The starting design is an antibody Fv set against a Thoeris anti-defense 2-like domain-containing protein. Structures and outcomes here are computed predictions, and real binding may differ.

Target: MHSFKRIQQARQALRDEHAPSGGAPCAEVVSGDFGFALDQLRRGCRVARHGWNGKGLFVYLVPPASYPVQTGAAKAHFGEGSIVPYNAYLAIKNVNDTVSTWVPSVNDCLADDWFVIE

Starting design: VH: QVQLVQSGAEVKKPGASVKVSCKASGYDFKDSRINWVRQAPGQGLEWMGWINPVFDTTNYAQKVQGRVTMTADTSTSTAYMDLRSLRSDDTAVYYCARRIYYKEDGKYHESGVWGQGTTVTVSS VL: DIVMTQTPLSLSVTPGQPASISCKSSQSLLRWFGYIFVYWYLQKPGQPPQLLIYEVSNRVSGVPDRFSGSGSGTDFTLKISRVEAEDVGIYYCMQRLQLPLTFGQGTKVEIK

Backbone model:
Amino acid sequence: MHSFKRIQQARQALRDEHAPSGGAPCAEVVSGDFGFALDQLRRGCRVARHGWNGKGLFVYLVPPASYPVQTGAAKAHFGEGSIVPYNAYLAIKNVNDTVSTWVPSVNDCLADDWFVIE
Amino acid sequence: QVQLVQSGAEVKKPGASVKVSCKASGYDFKDSRINWVRQAPGQGLEWMGWINPVFDTTNYAQKVQGRVTMTADTSTSTAYMDLRSLRSDDTAVYYCARRIYYKEDGKYHESGVWGQGTTVTVSS
Amino acid sequence: DIVMTQTPLSLSVTPGQPASISCKSSQSLLRWFGYIFVYWYLQKPGQPPQLLIYEVSNRVSGVPDRFSGSGSGTDFTLKISRVEAEDVGIYYCMQRLQLPLTFGQGTKVEIK
């Protein structure tokens, strides 16, 4: 397994490519449903729920991209030095400023308190 | 129904300040940012910045950063743009504008409303 | 900053004839999922600007279908299939991909 340095380099590349543009393309809706949130996510916006009580959490869409294999399991399948295409996924910026993959709960999908972070 | 009505024309000397008001009606003032755009005589449009009245957050164009303050008073549904240390090249018509983003038949649409403009003349 | 460059800067059109205005960005405005944040405004004489087209090709409600927008990447076009007297004014493109929001220089459209 390669060092923390490779993971941090991948995170930096993702962050630079998906950095918010100051909310320019994004809607200013006080509250919306998950369909609104998905529409804004596809536009490159950061979204959150009012029910998260301003904890600094937000979700963003990571667009499809290709990366060199980094993990031993991936190298075993794709081969050393391979460039692997990744599908889009959702990420959450946690309170402690780390990033995790994010999967919405049913409650998140049915919520109507979604808004765009500026 | 949605309207943005701006304060009247101003004549100023270099070094002075100007504060332009933009009163909103026909919608919930907290629902959108107010943008400020200026247009020098015979020239094009230049974005100056915006304010989000819900979060009281602002973003300013670099050219006016440090000289401009944008504020909002939610109790009166009025946005303000205060431009300081005026120069002759600040002579322009100043507009406030809002974006309208709405859902109809399952699709998202956009429109917009602009104030009538406020002429600011800076001359010695 | 993203520079938006319009051509022509002035256009004199016989009523009923088509008009075409080009807007080129200094960098690609293409985003994943096909979103492109290019907008077209008309400023009629003595009036504030009004939005005609959002996101390249979508007409604002009430805008006549003689107006159409197209383009991708760096090249964008506004077309008026049959220019009418009420179409006189200055046309601006604008990008909303990133701050600062930036407008083209404007294209003045006049009737011959």

Numbering runs sequentially along each chain rather than following an antibody scheme. Both chains meet the target's loop from Ser21 to Glu28. Heavy-chain Arg33 forms salt bridges with target Glu28 and Glu118, while heavy-chain Tyr101 and the light-chain CDR1 meet the helix carrying target Asp39 and Arg43. This design is the first template, the best so far, against which variants are compared.

## Variant 1

Heavy-chain Arg33 to Leu, heavy-chain Tyr108 to His and light-chain Leu99 to Ser make the modelled interface deteriorate sharply. No reliable placement emerges, so the new contacts are unknown. Leucine cannot form the arginine's salt bridges, a plausible but unisolated cause.

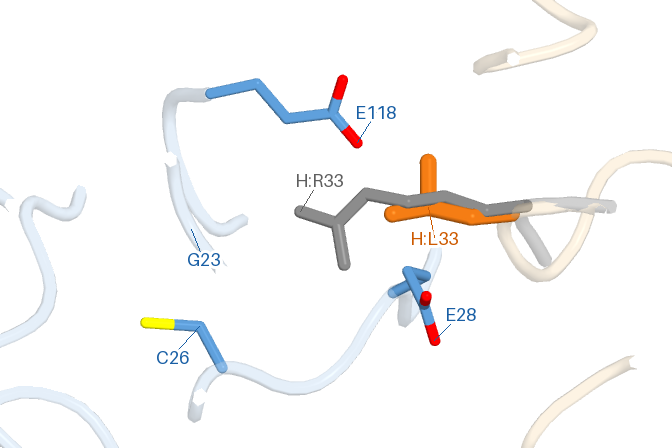
Heavy-chain Arg33 to Leu, overlaid on the template's pose near target Glu28 and Glu118, with the old side chain gray, the new orange and the target blue. In every panel, a dashed line is a polar contact in that particular model; the text goes by what most predictions agree on, which may be fewer bonds.

## Variant 2

With heavy-chain Asn52 to Thr, Thr57 to Ile and Tyr101 to Pro, the modelled interface deteriorates severely. The binder's position is uncertain. Asn52 and Thr57 had hydrogen-bonded to target Glu118, and Tyr101 to target Asp39, Gln40 and Arg43; isoleucine and proline side chains offer no such bonds.

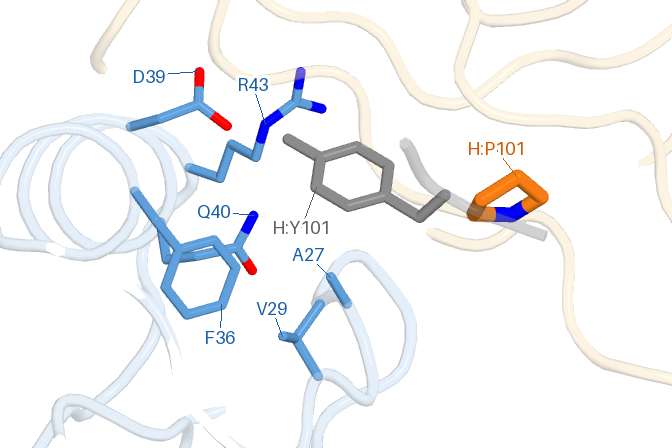
Heavy-chain Tyr101 to Pro, overlaid on the template's pose near target Asp39, Gln40 and Arg43.

## Variant 3

Heavy-chain Tyr101 to Leu, with light-chain Tyr35 to Phe and Leu99 to Val, leaves the modelled interface essentially unchanged. Leu101 retains only target Ala27, Phe35 preserves contact with target Arg42 and Arg43, and Val99 grazes target Ala24. A new salt bridge from heavy-chain Arg99 to target Glu28 may offset the lost hydrogen bonds. The template stays.

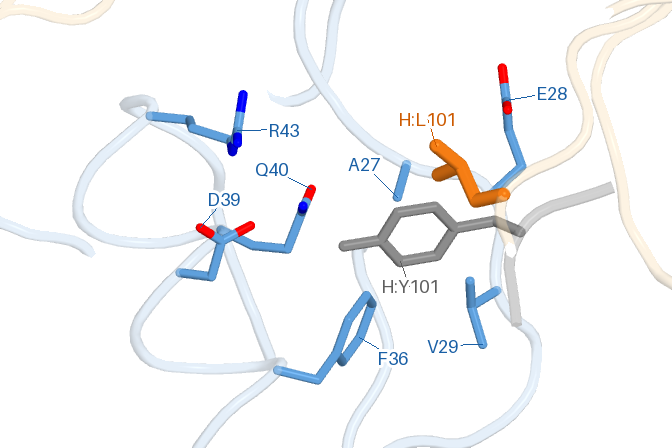
Heavy-chain Tyr101 to Leu beside target Ala27, Phe36 and Asp39.

## Variant 4

Light-chain Phe37 becomes Tyr, and the modelled interface improves. The ring still rests against target Pro25, and the added hydroxyl allows a hydrogen bond to target Arg43. That apparently outweighs heavy-chain Tyr101 losing target Phe36 and Gln40. This becomes the template.

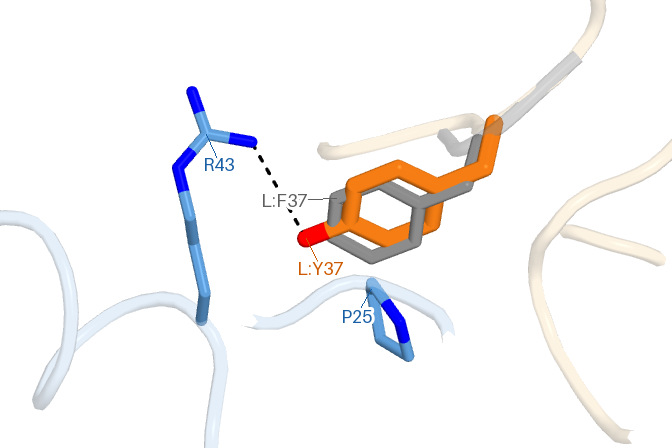
Light-chain Phe37 to Tyr beside target Pro25 and Arg43.

## Variant 5

Heavy-chain Ser32 to Phe, Arg33 to Tyr and Tyr108 to Gln cause the modelled interface to deteriorate greatly. The complex cannot be placed with confidence. Bulky, uncharged rings may suit target Glu28 and Glu118 poorly, though the loss of heavy-chain Tyr108's ring against target Phe36 could also matter.

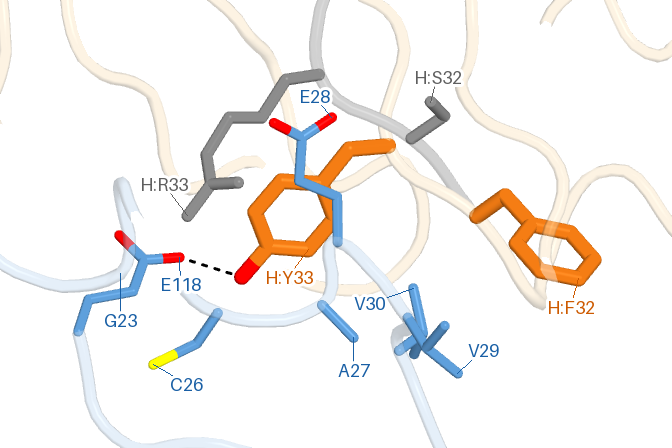
Heavy-chain Arg33 to Tyr and Ser32 to Phe near target Glu28 and Glu118.

## Variant 6

After heavy-chain Val54 to Phe, heavy-chain Tyr108 to Phe and light-chain Leu99 to Phe, the modelled interface improves. Phe54 reaches target Val30 and His50, where valine had no stable contact. Phe108 gives up a backbone hydrogen bond but lies along target Gly35, Phe36 and Asp39. Phe99 shifts from target Gly22 to Gly23, keeping Ala24. Broader nonpolar contact probably helps, and all three mutations enter the template.

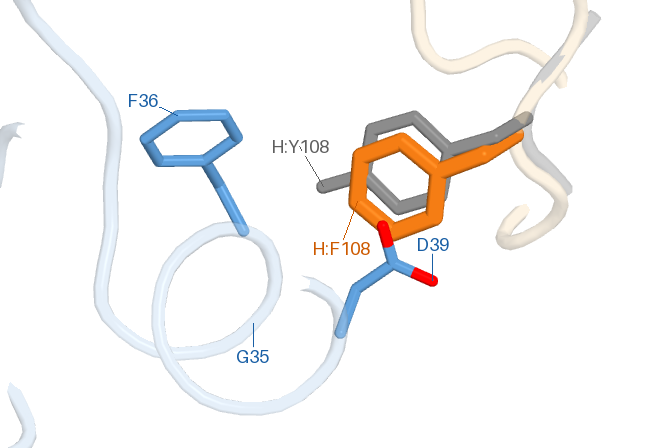
Heavy-chain Tyr108 to Phe beside target Gly35, Phe36 and Asp39.

## Variant 7

Combining heavy-chain Ser32 to Tyr, heavy-chain Phe54 to Ile and light-chain Phe99 to Met, the variant sees its modelled interface deteriorate markedly. Tyr32 leans on target Glu28, but Met99 touches only target Gly22 and Ile54 loses target Val30 and His50. Like valine, isoleucine seems too short to reach them.

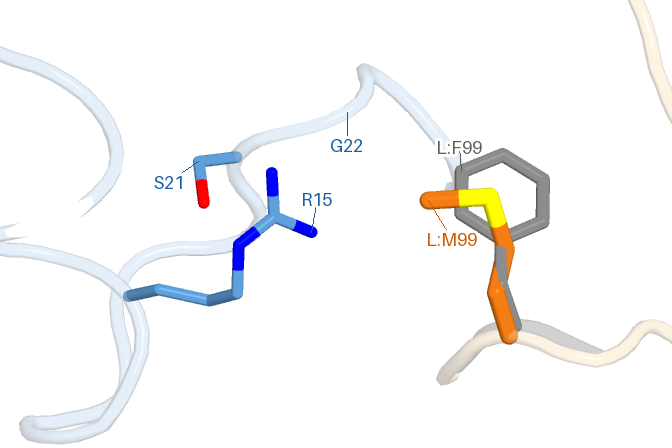
Light-chain Phe99 to Met near target Ser21 and Gly22, with the template overlaid on the new pose.

## Variant 8

The mutations are heavy-chain Phe108 to Tyr and light-chain Tyr35 to Glu and Phe99 to Tyr; the modelled interface deteriorates. Tyr108 hydrogen-bonds to target Asp33 but leaves target Gly35 and Asp39, while Tyr99 adds target Gly22. Glu35 forms no salt bridge with target Arg42 or Arg43, suggesting that a ring against these arginines serves better than an opposite charge here.

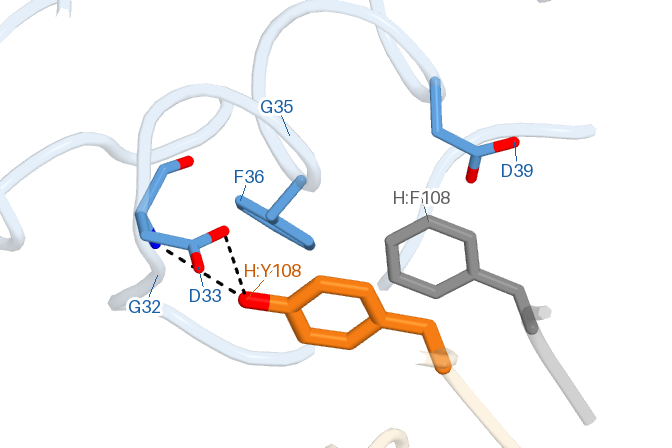
Heavy-chain Phe108 to Tyr beside target Asp33 and Phe36.

## Variant 9

With light-chain Arg31 to Phe, Leu97 to Phe and Phe99 back to Leu, the modelled interface improves. Phe31 exchanges target Ala19 for Pro20, Arg43 and Gly44. Phe97 covers target His18 through Pro20, whereas leucine only brushed target Ala24 and Pro25. The backbones of Phe97 and Leu99 both hydrogen-bond to target Ser21. The rings may help seat this stretch, although no mutation is tested alone. All three are carried forward.

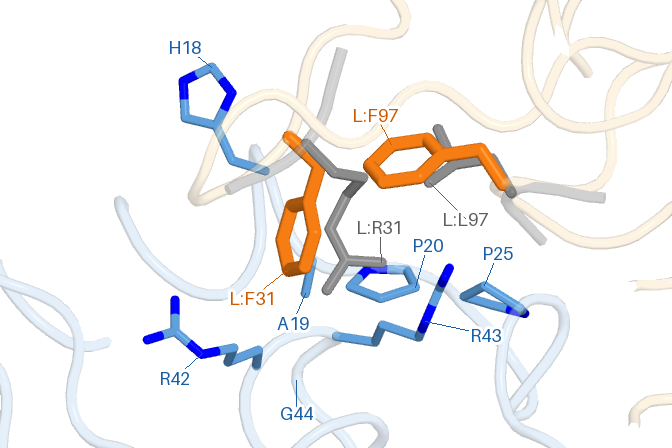
Light-chain Arg31 to Phe and Leu97 to Phe around target His18, Pro20 and Arg43.

## Variant 10

Heavy-chain Arg99 to Tyr, alongside light-chain Tyr35 to Phe and Leu99 to Arg, makes the modelled interface deteriorate. Heavy-chain Tyr99 loses the hydrogen bond to the target's Cys26 backbone, and light-chain Arg99 loses target Ala24. Phe35 keeps its contacts, but heavy-chain Tyr101 and light-chain Tyr37 stop bonding to target Arg43, suggesting a disturbance beyond the mutated sites.

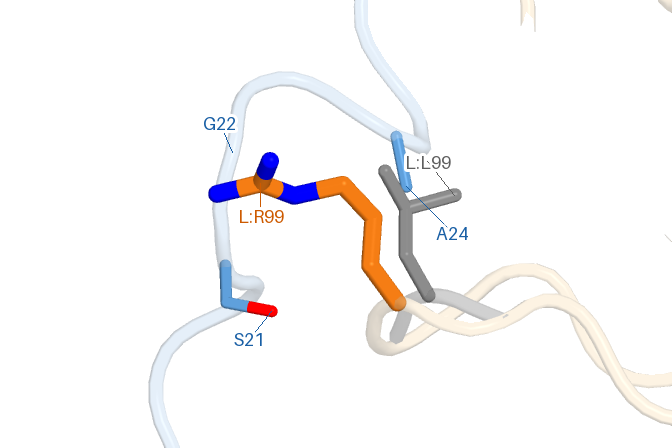
Light-chain Leu99 to Arg beside target Ser21, Gly22 and Ala24.

## Variant 11

Heavy-chain Asp31 to Ser, heavy-chain Arg99 to Gly and light-chain Phe97 to Gly bring a steep deterioration of the modelled interface. Ser31 loses target Val30, and Gly99 loses target Cys26. Gly97 keeps the backbone bond to target Ser21 but has no side chain to cover target His18 through Pro20. These losses probably add up.

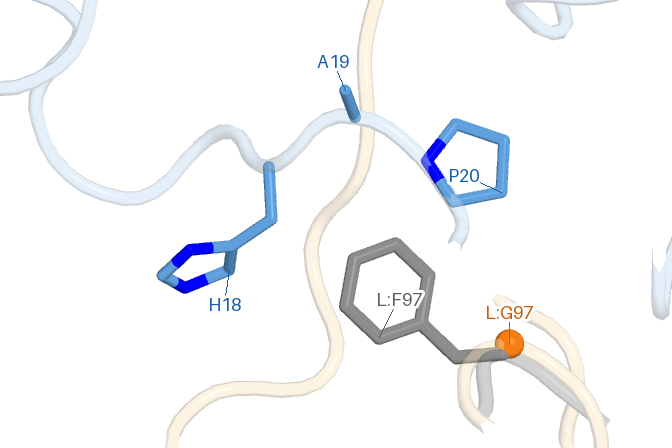
Light-chain Phe97 to Gly beside target His18, Ala19 and Pro20.

## Variant 12

On changing heavy-chain Arg33 to Gly, the modelled interface deteriorates sharply. Salt bridges to target Glu28 and Glu118 vanish, as do hydrogen bonds to the target's Gly23 and Cys26 backbone. Heavy-chain Asn52 and Thr57 also lose contacts with target Glu118. This single mutation suggests that the arginine anchors its whole neighbourhood.

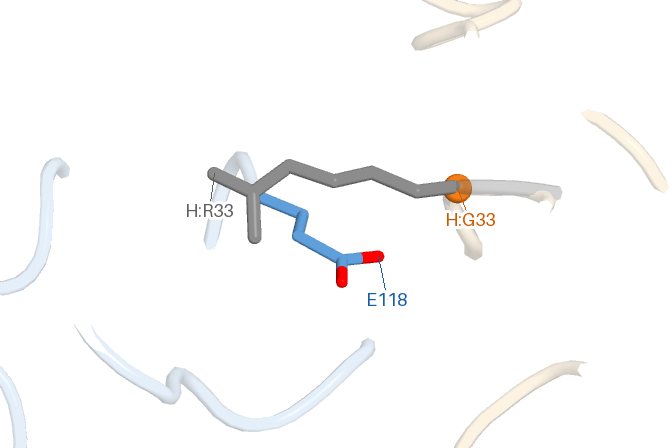
Heavy-chain Arg33 to Gly near target Glu118, with the template overlaid on the new pose.

## Variant 13

Heavy-chain Arg99 to Tyr, now alone, makes the modelled interface deteriorate. Tyrosine finds no lasting contact in place of the bond to target Cys26, and light-chain Tyr37 loses its hydrogen bond to target Arg43. This mutation could therefore account for much of Variant 10's decline.

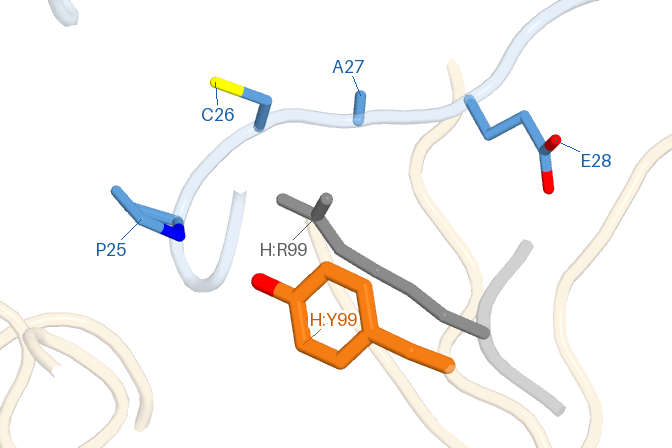
Heavy-chain Arg99 to Tyr near target Pro25 through Glu28.

## Variant 14

With heavy-chain Phe55 to Val, heavy-chain Arg99 to Lys and light-chain Tyr37 to Ala, the modelled interface deteriorates heavily. Lys99 preserves the bond to target Cys26 and adds target Ala27 and Glu28, so the missing rings are likelier causes. Val55 trades target Phe115 and Glu118 for Ile117, and Ala37 keeps target Pro25 but cannot bond to target Arg43.

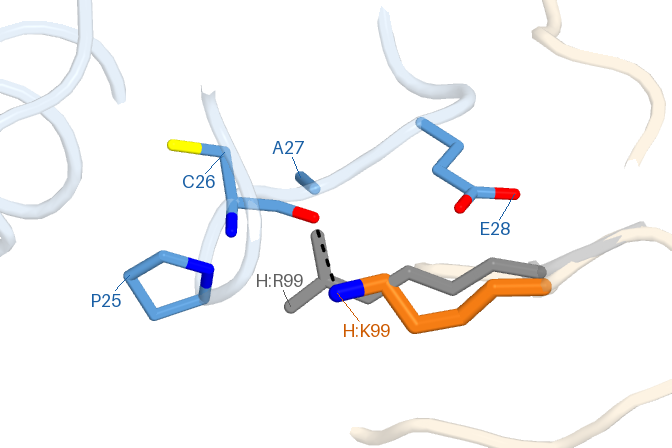
Heavy-chain Arg99 to Lys near target Cys26 and Glu28, with the template overlaid on the new pose.

## Variant 15

Light-chain Leu101 becomes Lys, and the modelled interface deteriorates. Leucine only skimmed target Ala24 and lysine makes no sustained contact, so direct contacts explain little. The charge may unsettle the light-chain CDR3, since its Phe97 and Gln98 lose contacts with target Ser21.

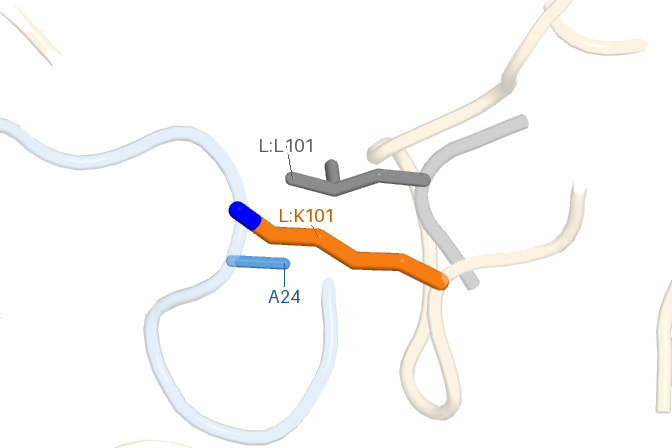
Light-chain Leu101 to Lys near target Ala24.

## Variant 16

Heavy-chain Ser32 to Gln, with light-chain Tyr37 to His and Glu55 to Arg, causes a large deterioration of the modelled interface. No dependable arrangement is predicted. Tyr37 and Glu55 both held target Arg43, and replacing a salt-bridge partner with a positive charge may repel it.

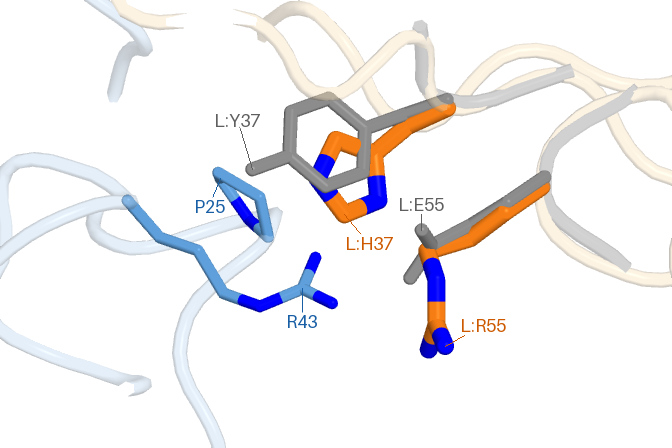
Light-chain Tyr37 to His and Glu55 to Arg, overlaid on the template's pose near target Pro25 and Arg43.

## Variant 17

Under heavy-chain Thr57 to Asn, heavy-chain Tyr101 to Arg and light-chain Leu101 to Ile, the modelled interface deteriorates strongly. Asn57 loses the hydrogen bond to target Glu118, and Ile101 loses a faint contact with target Ala24. Arg101 gains a salt bridge to target Asp39 but sits close to target Arg43, where repulsion may outweigh that gain.

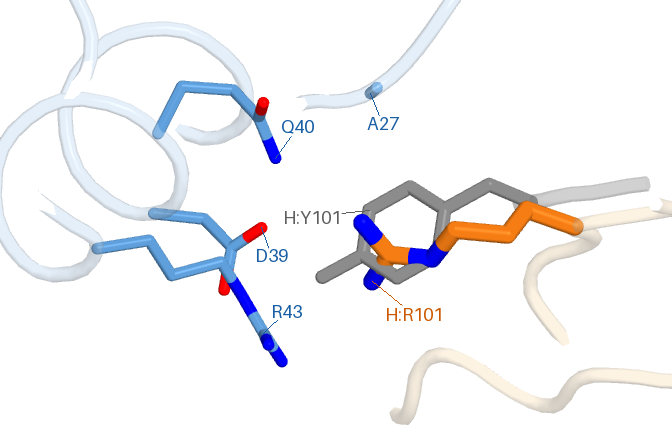
Heavy-chain Tyr101 to Arg beside target Asp39 and Arg43.

## What the predictions favor

Variant 9 is best overall, carrying heavy-chain Phe54 and Phe108 and light-chain Phe31, Tyr37 and Phe97. Its modelled interface is far better than the starting one, though predicted with only moderate confidence.

Final design: VH: QVQLVQSGAEVKKPGASVKVSCKASGYDFKDSRINWVRQAPGQGLEWMGWINPFFDTTNYAQKVQGRVTMTADTSTSTAYMDLRSLRSDDTAVYYCARRIYYKEDGKFHESGVWGQGTTVTVSS VL: DIVMTQTPLSLSVTPGQPASISCKSSQSLLFWFGYIYVYWYLQKPGQPPQLLIYEVSNRVSGVPDRFSGSGSGTDFTLKISRVEAEDVGIYYCMQRFQLPLTFGQGTKVEIK

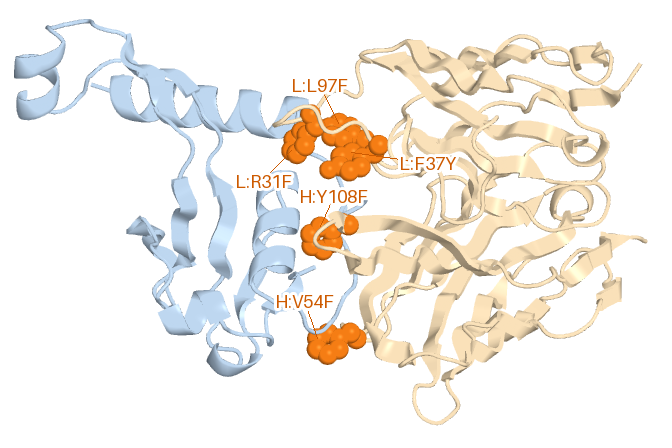
The final complex, with the target pale blue, the binder pale orange and side chains that differ from the start as orange spheres.

The predictions favor arginine at heavy-chain 33, facing target Glu28 and Glu118, and a long hydrogen-bond donor at heavy-chain 99 for the target's Cys26 backbone. Around target Arg43, they favor tyrosine at light-chain 37, with light-chain Glu55 and a ring at light-chain 35 retained.

On evidence from combined mutations, phenylalanine suits heavy-chain 54 against target Val30 and His50, heavy-chain 108 against target Phe36, and light-chain 31 and 97 around target Pro20. Heavy-chain Asn52 and Thr57 supply hydrogen bonds to target Glu118 that appear worth keeping.

Avoid stripping heavy-chain Arg33, putting tyrosine at heavy-chain 99 or lysine at light-chain 101, and probably also shrinking the contacting rings at heavy-chain 54 and 55 or light-chain 37 and 97, or adding positive charge beside target Arg43.